# Fitting a nanobody to a thioesterase-like protein

A lone tyrosine is the only aromatic residue in this site, where an exposed strand runs beside a helix. The target is a fluoroacetyl-CoA-specific thioesterase-like domain-containing protein from Actinomycetes, and the binder is a nanobody. All structures and changes in binding here are computed by a model, not measured.

Target sequence: MVREDDCATRWGNDGLMVLSTPAMLGLMEQTCVEVLAPVLAAGEMTVGVGVTLTHAAVAGCGEPVAYRVALTVVGRDVDVDFTVVGPTGTVLGHGSHRRRVVDRAAFLRRLPPPTG

Starting nanobody: QVQLQESGGGLVQAGDSLRLSCAASGRISSSWSMGWFRQAPGKEREFVAGIGGKSGSTHYADFVKGRFTISRDNVKNTVYLQMNSLKPEDTAVYYCAAIRDYLTPYGPVTLTYWGQGTQVTVSS

Backbone model:
């Protein structure tokens, strides 16, 4: 469902708003987090390595959307292919995320200590 | 780490049989639909056969024409593709896939998790 907060622009007084490219990317990221959890072991997380997005068509606020997500895992690399589709099957956008599975504790240990 | 592991590929002669196996991890359960896809060089990945997670119903691409049979062993969490009467045009990398539908706050999601693939080569 396209929410008003996800819309980038408004057109005139008809109240038409459309899903923004940044919001589409955010929705894809949130959906990815939901569907990756079953493929991670306890104590694992993923970190992003790269992203692509093509915003192919306009969706108005309130229009239902669906997601097609394909995961490929090779070792610690996770390739995620996303397609966002509208109610008639129209491709609204598609993209990919490359992510890497890491041990959460080990990854956090490599970060600089927090200031404060 | 590896959630789907294919095996059983190889080089065979036309007319031979092969049985592919795909072992799923415990987190990919029998409630997931599973299937086989294949990809020949320079072609798009295409559906071969599927088995429904809840229903156990089987589905086949038209080109299979009764030559291939998909089955599942829920105890071993393993899906098989029995391939009989193999032809040179069956030469491809065969991928196991696990498929699950979710409802999320962001909308419905169809998730496909892919295996690494196993090569099948059928010589004339």
């Amino acid at each position: 469902m396209v929410r008003e907060d996800d819309c980038a622009t408004r057109w005139g007084n008809d109240g038409l708003m459309v899903l923004s490219t940044p919001a589409m990317l955010g929705l894809m990221e949130q959906t990815c987090v939901e569907v990756l959890a079953p493929v991670l072991a306890a104590g694992e997380m993923t970190v992003g390595v790269g992203v692509t997005l093509t915003h192919a068509a306009v969706a108005g606020c309130g229009e239902p959307v669906a997601y097609r997500v394909a995961l490929t895992v090779v070792g610690r690399d996770v390739d995620v292919d996303f397609t966002v589709v509208g109610p008639t099957g129209t491709v609204l956008g598609h993209g990919s995320h490359r992510r890497r599975v890491v041990d959460r504790a080990a990854f956090l240990r490599r970060l600089p200590p927090p200031t404060g | 780490q590896v959630q789907l592991q294919e095996s059983g590929g190889g080089l065979v002669q036309a007319g031979d049989s092969l049985r592919l196996s795909c072992a799923a991890s415990g987190r990919i359960s029998s409630s997931w639909s599973m299937g086989w896809f294949r990809q020949a060089p320079g072609k798009e990945r295409e559906f071969v056969a599927g088995i429904g997670g809840k229903s156990g119903s089987t589905h086949y691409a038209d080109f299979v024409k009764g030559r291939f049979t998909i089955s599942r062993d829920n105890v071993k969490n393993t899906v098989y593709l029995q391939m009989n009467s193999l032809k040179p045009e069956d030469t491809a990398v065969y991928y196991c896939a696990a498929i699950r539908d979710y409802l999320t706050p962001y909308g419905p999601v169809t998730l496909t998790y892919w295996g690494q693939g196993t090569q099948v080569t059928v010589s004339s």

Numbering is sequential along each chain. The binder's CDR3 loop pairs backbone to backbone with the target's strand from Tyr67 to Leu71, while CDR1 reaches the target's Pro38. The starting design is the first lead.

## Trial 1

What happens when CDR3 takes L111V and T112I? The pair underperforms in silico. In the current lead, Leu111 nestles against the target's Val35, Val69 and Leu71, while Thr112 pairs with the strand. The variant has no reliable placement, so shorter reach at 111 is only a possible cause.

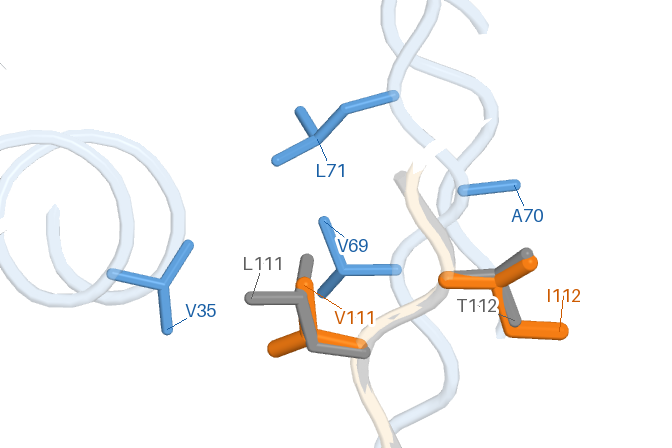
L111V and T112I near the target's Val35, Val69 and Leu71, with old side chains gray, new ones orange and target residues blue. Only one of the repeated predictions is pictured each time, with dashes for its possible hydrogen bonds; only those that persist from model to model count as bonds in the text.

## Trial 2

How do L111F and T112V fare at the same positions? Computed binding drops sharply, and no dependable pose emerges. Phenylalanine may be too broad for the space leucine fills, though the loss of threonine's hydroxyl could also matter.

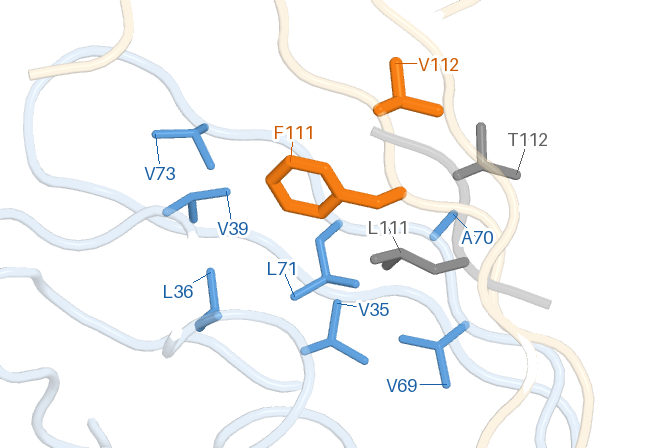
L111F and T112V with the target's Val35, Val69, Ala70 and Leu71.

## Trial 3

What follows from R27I in CDR1 with Y113V in CDR3? The ranking hardly moves. Isoleucine gives up arginine's hydrogen bonds to the target's Ala37 and Pro38 backbone but adds contact with Val39. Valine keeps the target's Val73 and loses Leu71. The pose shifts, and gains and losses may cancel. Neither change is kept.

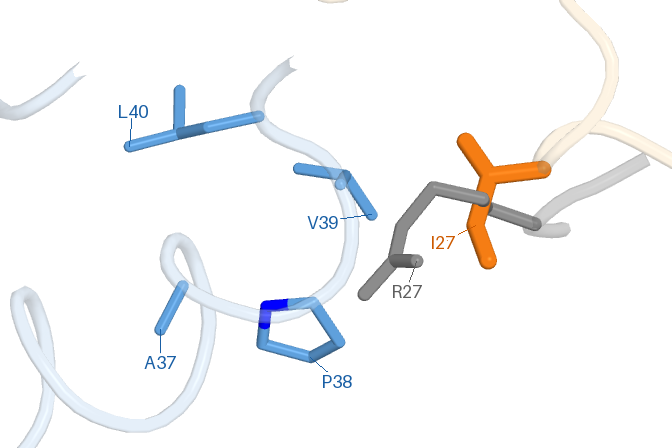
R27I beside the target's Pro38 and Val39.

## Trial 4

What does V109P do in CDR3? The predicted effect is strongly negative. Val109 rests against the target's Thr31, Tyr67 and Val69. Proline restricts the backbone and may distort the paired strand, but the variant's placement is too uncertain to tell.

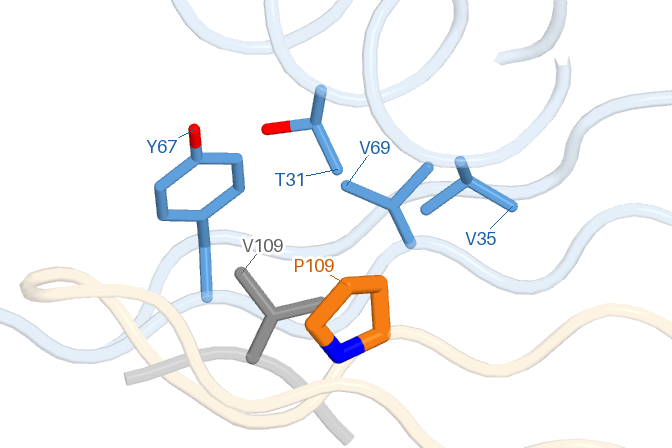
V109P among the target's Thr31, Val35, Tyr67 and Val69.

## Trial 5

How does L111W perform alone? It ranks far worse, with no trustworthy pose. Here the loss belongs to position 111: tryptophan probably cannot fit where leucine lies between the target's helix and strand.

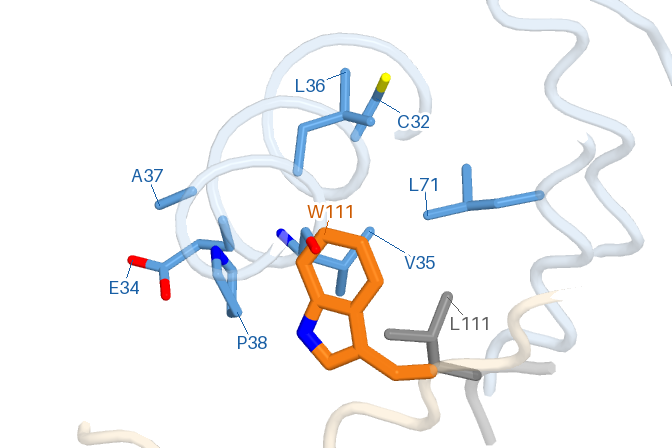
L111W near the target's Val35 and Leu71.

## Trial 6

What is the effect of Y106Q and T112D in CDR3? Computed binding goes down. Glutamine retains tyrosine's contacts with the target's Gln30 and Tyr67, touches Leu27, and adds hydrogen bonds to Gln30 and Met1. Aspartate preserves the strand pairing, but the binder's Gln116 loses its bond to the target's Val73. These contacts do not clearly explain the decline, although aspartate generally suits strands poorly.

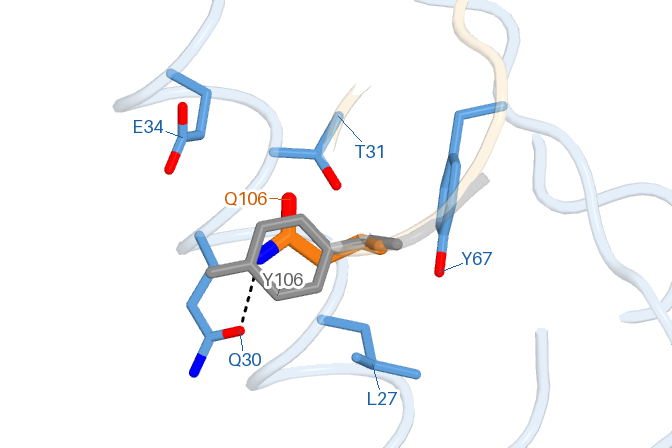
Y106Q with the target's Leu27, Gln30 and Tyr67.

## Trial 7

Does R27Y in CDR1 make a difference? It is predicted to be harmless, with no real gain. Tyrosine still leans on the target's Pro38 without arginine's hydrogen bonds, suggesting that those bonds matter little in this pose. The current lead stays.

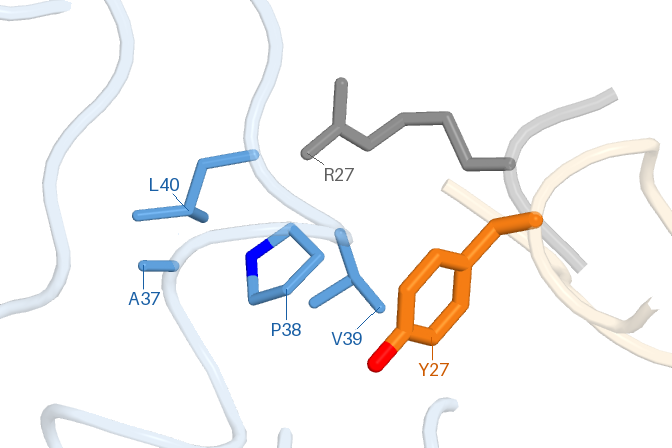
R27Y beside the target's Ala37 and Pro38.

## Trial 8

What comes of Y106R together with L111R? The combination badly underperforms in silico and cannot be placed reliably. Burying a charge among the target's Val35, Val69 and Leu71 would be costly, which makes Arg111 a suspect. Arg106 cannot be judged separately.

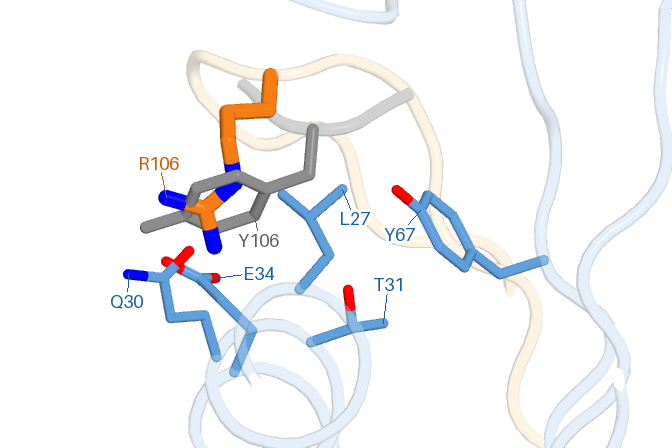
Y106R near the target's Gln30, Glu34 and Tyr67.

## Trial 9

Where do Y106F and Y113H leave the design? It ranks worse, without a credible pose. Phenylalanine removes a hydroxyl near the target's Gln30 and Tyr67, and histidine brings polarity to a position facing Leu71 and Val73. Either could contribute.

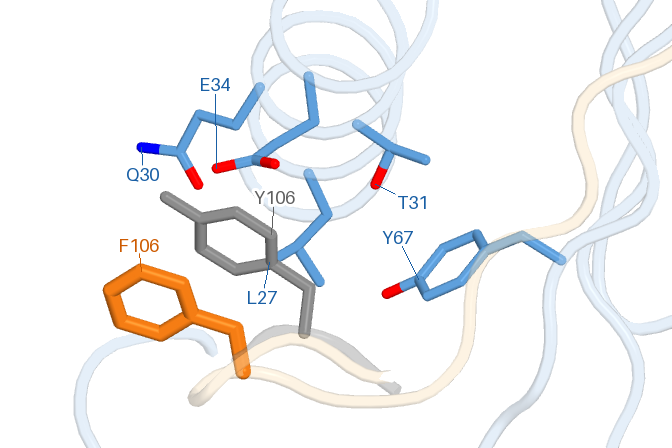
Y106F with the target's Gln30 and Tyr67.

## Trial 10

How does the binder respond to V109A and L111S? The pair is predicted to be very harmful. No firm pose results, but shortening both side chains plausibly strips away hydrophobic packing around the target's Val69.

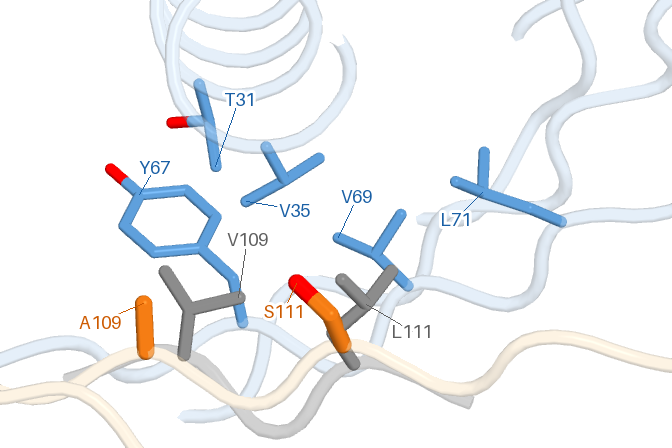
V109A and L111S facing the target's Val35, Val69 and Leu71.

## Trial 11

What does Y113M do by itself? It outperforms the current lead in silico and replaces it. Tyrosine touched the target's Leu71 and Val73, whereas methionine touches only Val73. The pose shifts: the binder's Arg27 reaches the target's Leu40 and Ala41, and its Tyr106 trades packing on Gln30 and Tyr67 for backbone pairing with Tyr67. A long, flexible, nonpolar side chain may allow a better overall seating.

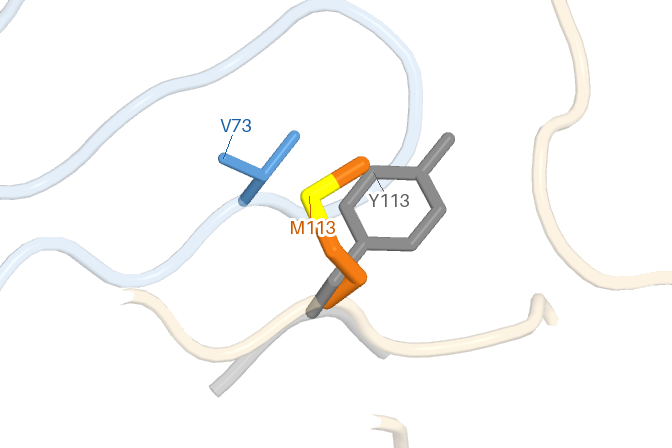
Y113M beside the target's Val73.

## Trial 12

What do G52N in CDR2 and Y106R in CDR3 bring? Computed binding goes up, and both changes join the current lead. Tyr106 touched the target's Leu27 and paired with Tyr67. Arginine keeps both interactions, packs along Gln30, Thr31 and Tyr67, hydrogen-bonds to Thr31 and forms a salt bridge with Glu34. Position 52 has no lasting target contact before or after, so arginine is the likelier contributor, though this trial does not isolate it.

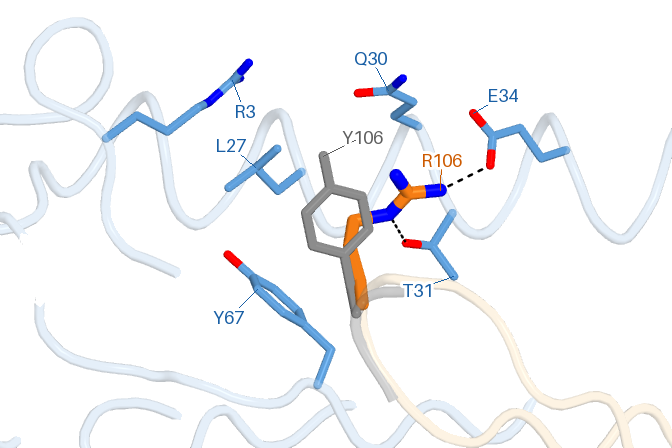
Y106R among the target's Leu27, Gln30, Thr31, Glu34 and Tyr67.

## Trial 13

What about T104S in CDR3? The predicted effect is negative. Threonine only grazes the target's Thr31 and Val35, and serine only grazes Glu34. Such faint contacts explain little; threonine's branching may help shape the loop.

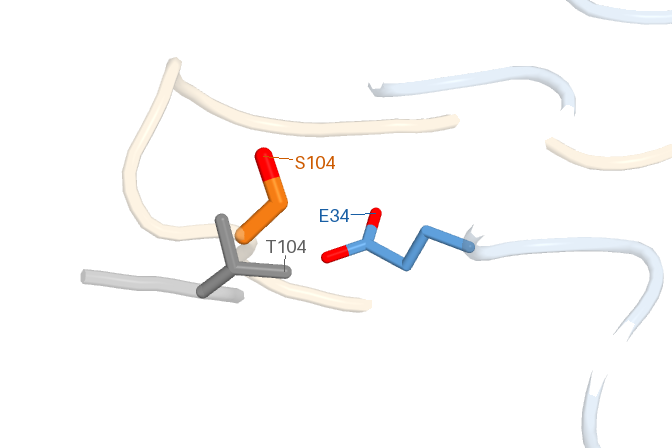
T104S near the target's Glu34.

## Trial 14

How do L103P and M113Y play out in CDR3? The design ranks much worse. Met113 lies against the target's Val39 and Val73 in the current lead, but tyrosine reaches only Leu71. The pose shifts, and the binder's Arg106 loses its backbone pairing with the target's Tyr67. This agrees with trial 11, although Pro103, which like leucine makes no stable target contact, could also bend the loop.

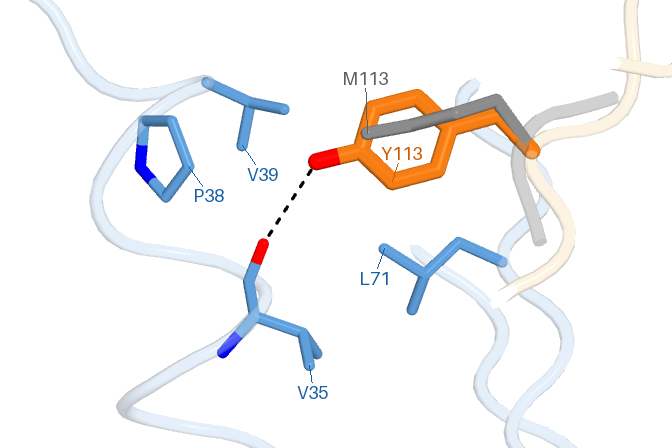
M113Y with the target's Val39 and Leu71.

## Trial 15

What results from G107L and T110Y in CDR3? Computed binding falls steeply, leaving the pose unresolved. Gly107 just brushes the target's Tyr67, and Thr110 pairs with Val69 and Leu71. The loop may need glycine's flexibility, or the added bulk may obstruct pairing.

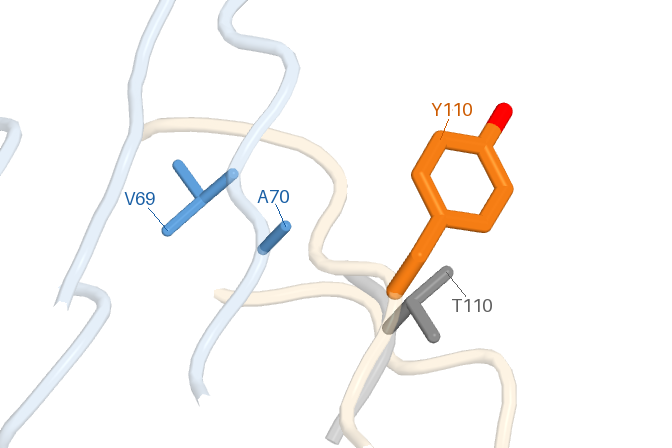
T110Y beside the target's Val69 and Ala70.

## Trial 16

What is the result of R106K and P108D in CDR3? The pair is predicted to be harmful. Lysine keeps the salt bridge to the target's Glu34 but loses arginine's packing and its hydrogen bond to Thr31. Aspartate adds backbone pairing with the target's Tyr67 but gives up proline's contact with Arg68. Charge alone seems insufficient to make up for the lost packing.

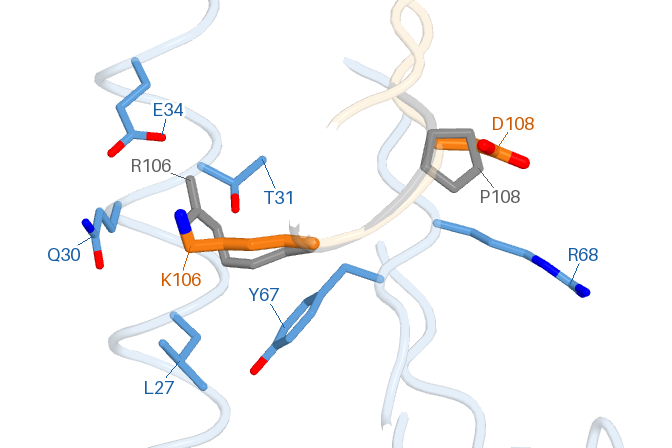
R106K and P108D with the target's Thr31, Glu34, Tyr67 and Arg68.

## What the predictions favor

The best design carries G52N, Y106R and Y113M. It ranks far better than the start, with a moderately confident predicted interface.

Final nanobody: QVQLQESGGGLVQAGDSLRLSCAASGRISSSWSMGWFRQAPGKEREFVAGINGKSGSTHYADFVKGRFTISRDNVKNTVYLQMNSLKPEDTAVYYCAAIRDYLTPRGPVTLTMWGQGTQVTVSS

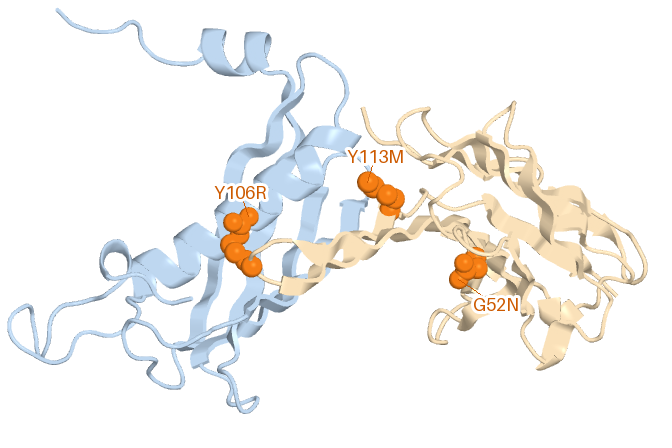
The final complex, with the target pale blue, the binder pale orange and side chains that differ from the start as orange spheres.

The predictions favor a binder that extends the target's sheet, with residues 106 to 114 pairing along the strand from Tyr67 to Val73. Medium-sized nonpolar side chains fill the seam beside the helix: Val109 against the target's Val35 and Val69, Leu111 against Val35, Val39 and Leu71, and Met113 against Val39 and Val73. At 106, arginine appears to suit the helix by combining packing, a hydrogen bond to the target's Thr31 and a salt bridge to Glu34. Binder position 27 looks tolerant, at least in the starting design.

Proline at 109, tryptophan at 111 and serine at 104 are each predicted to weaken binding. Paired changes also caution against shrinking or charging the side chain at 111, adding bulk at 107 and 110, and replacing Thr112.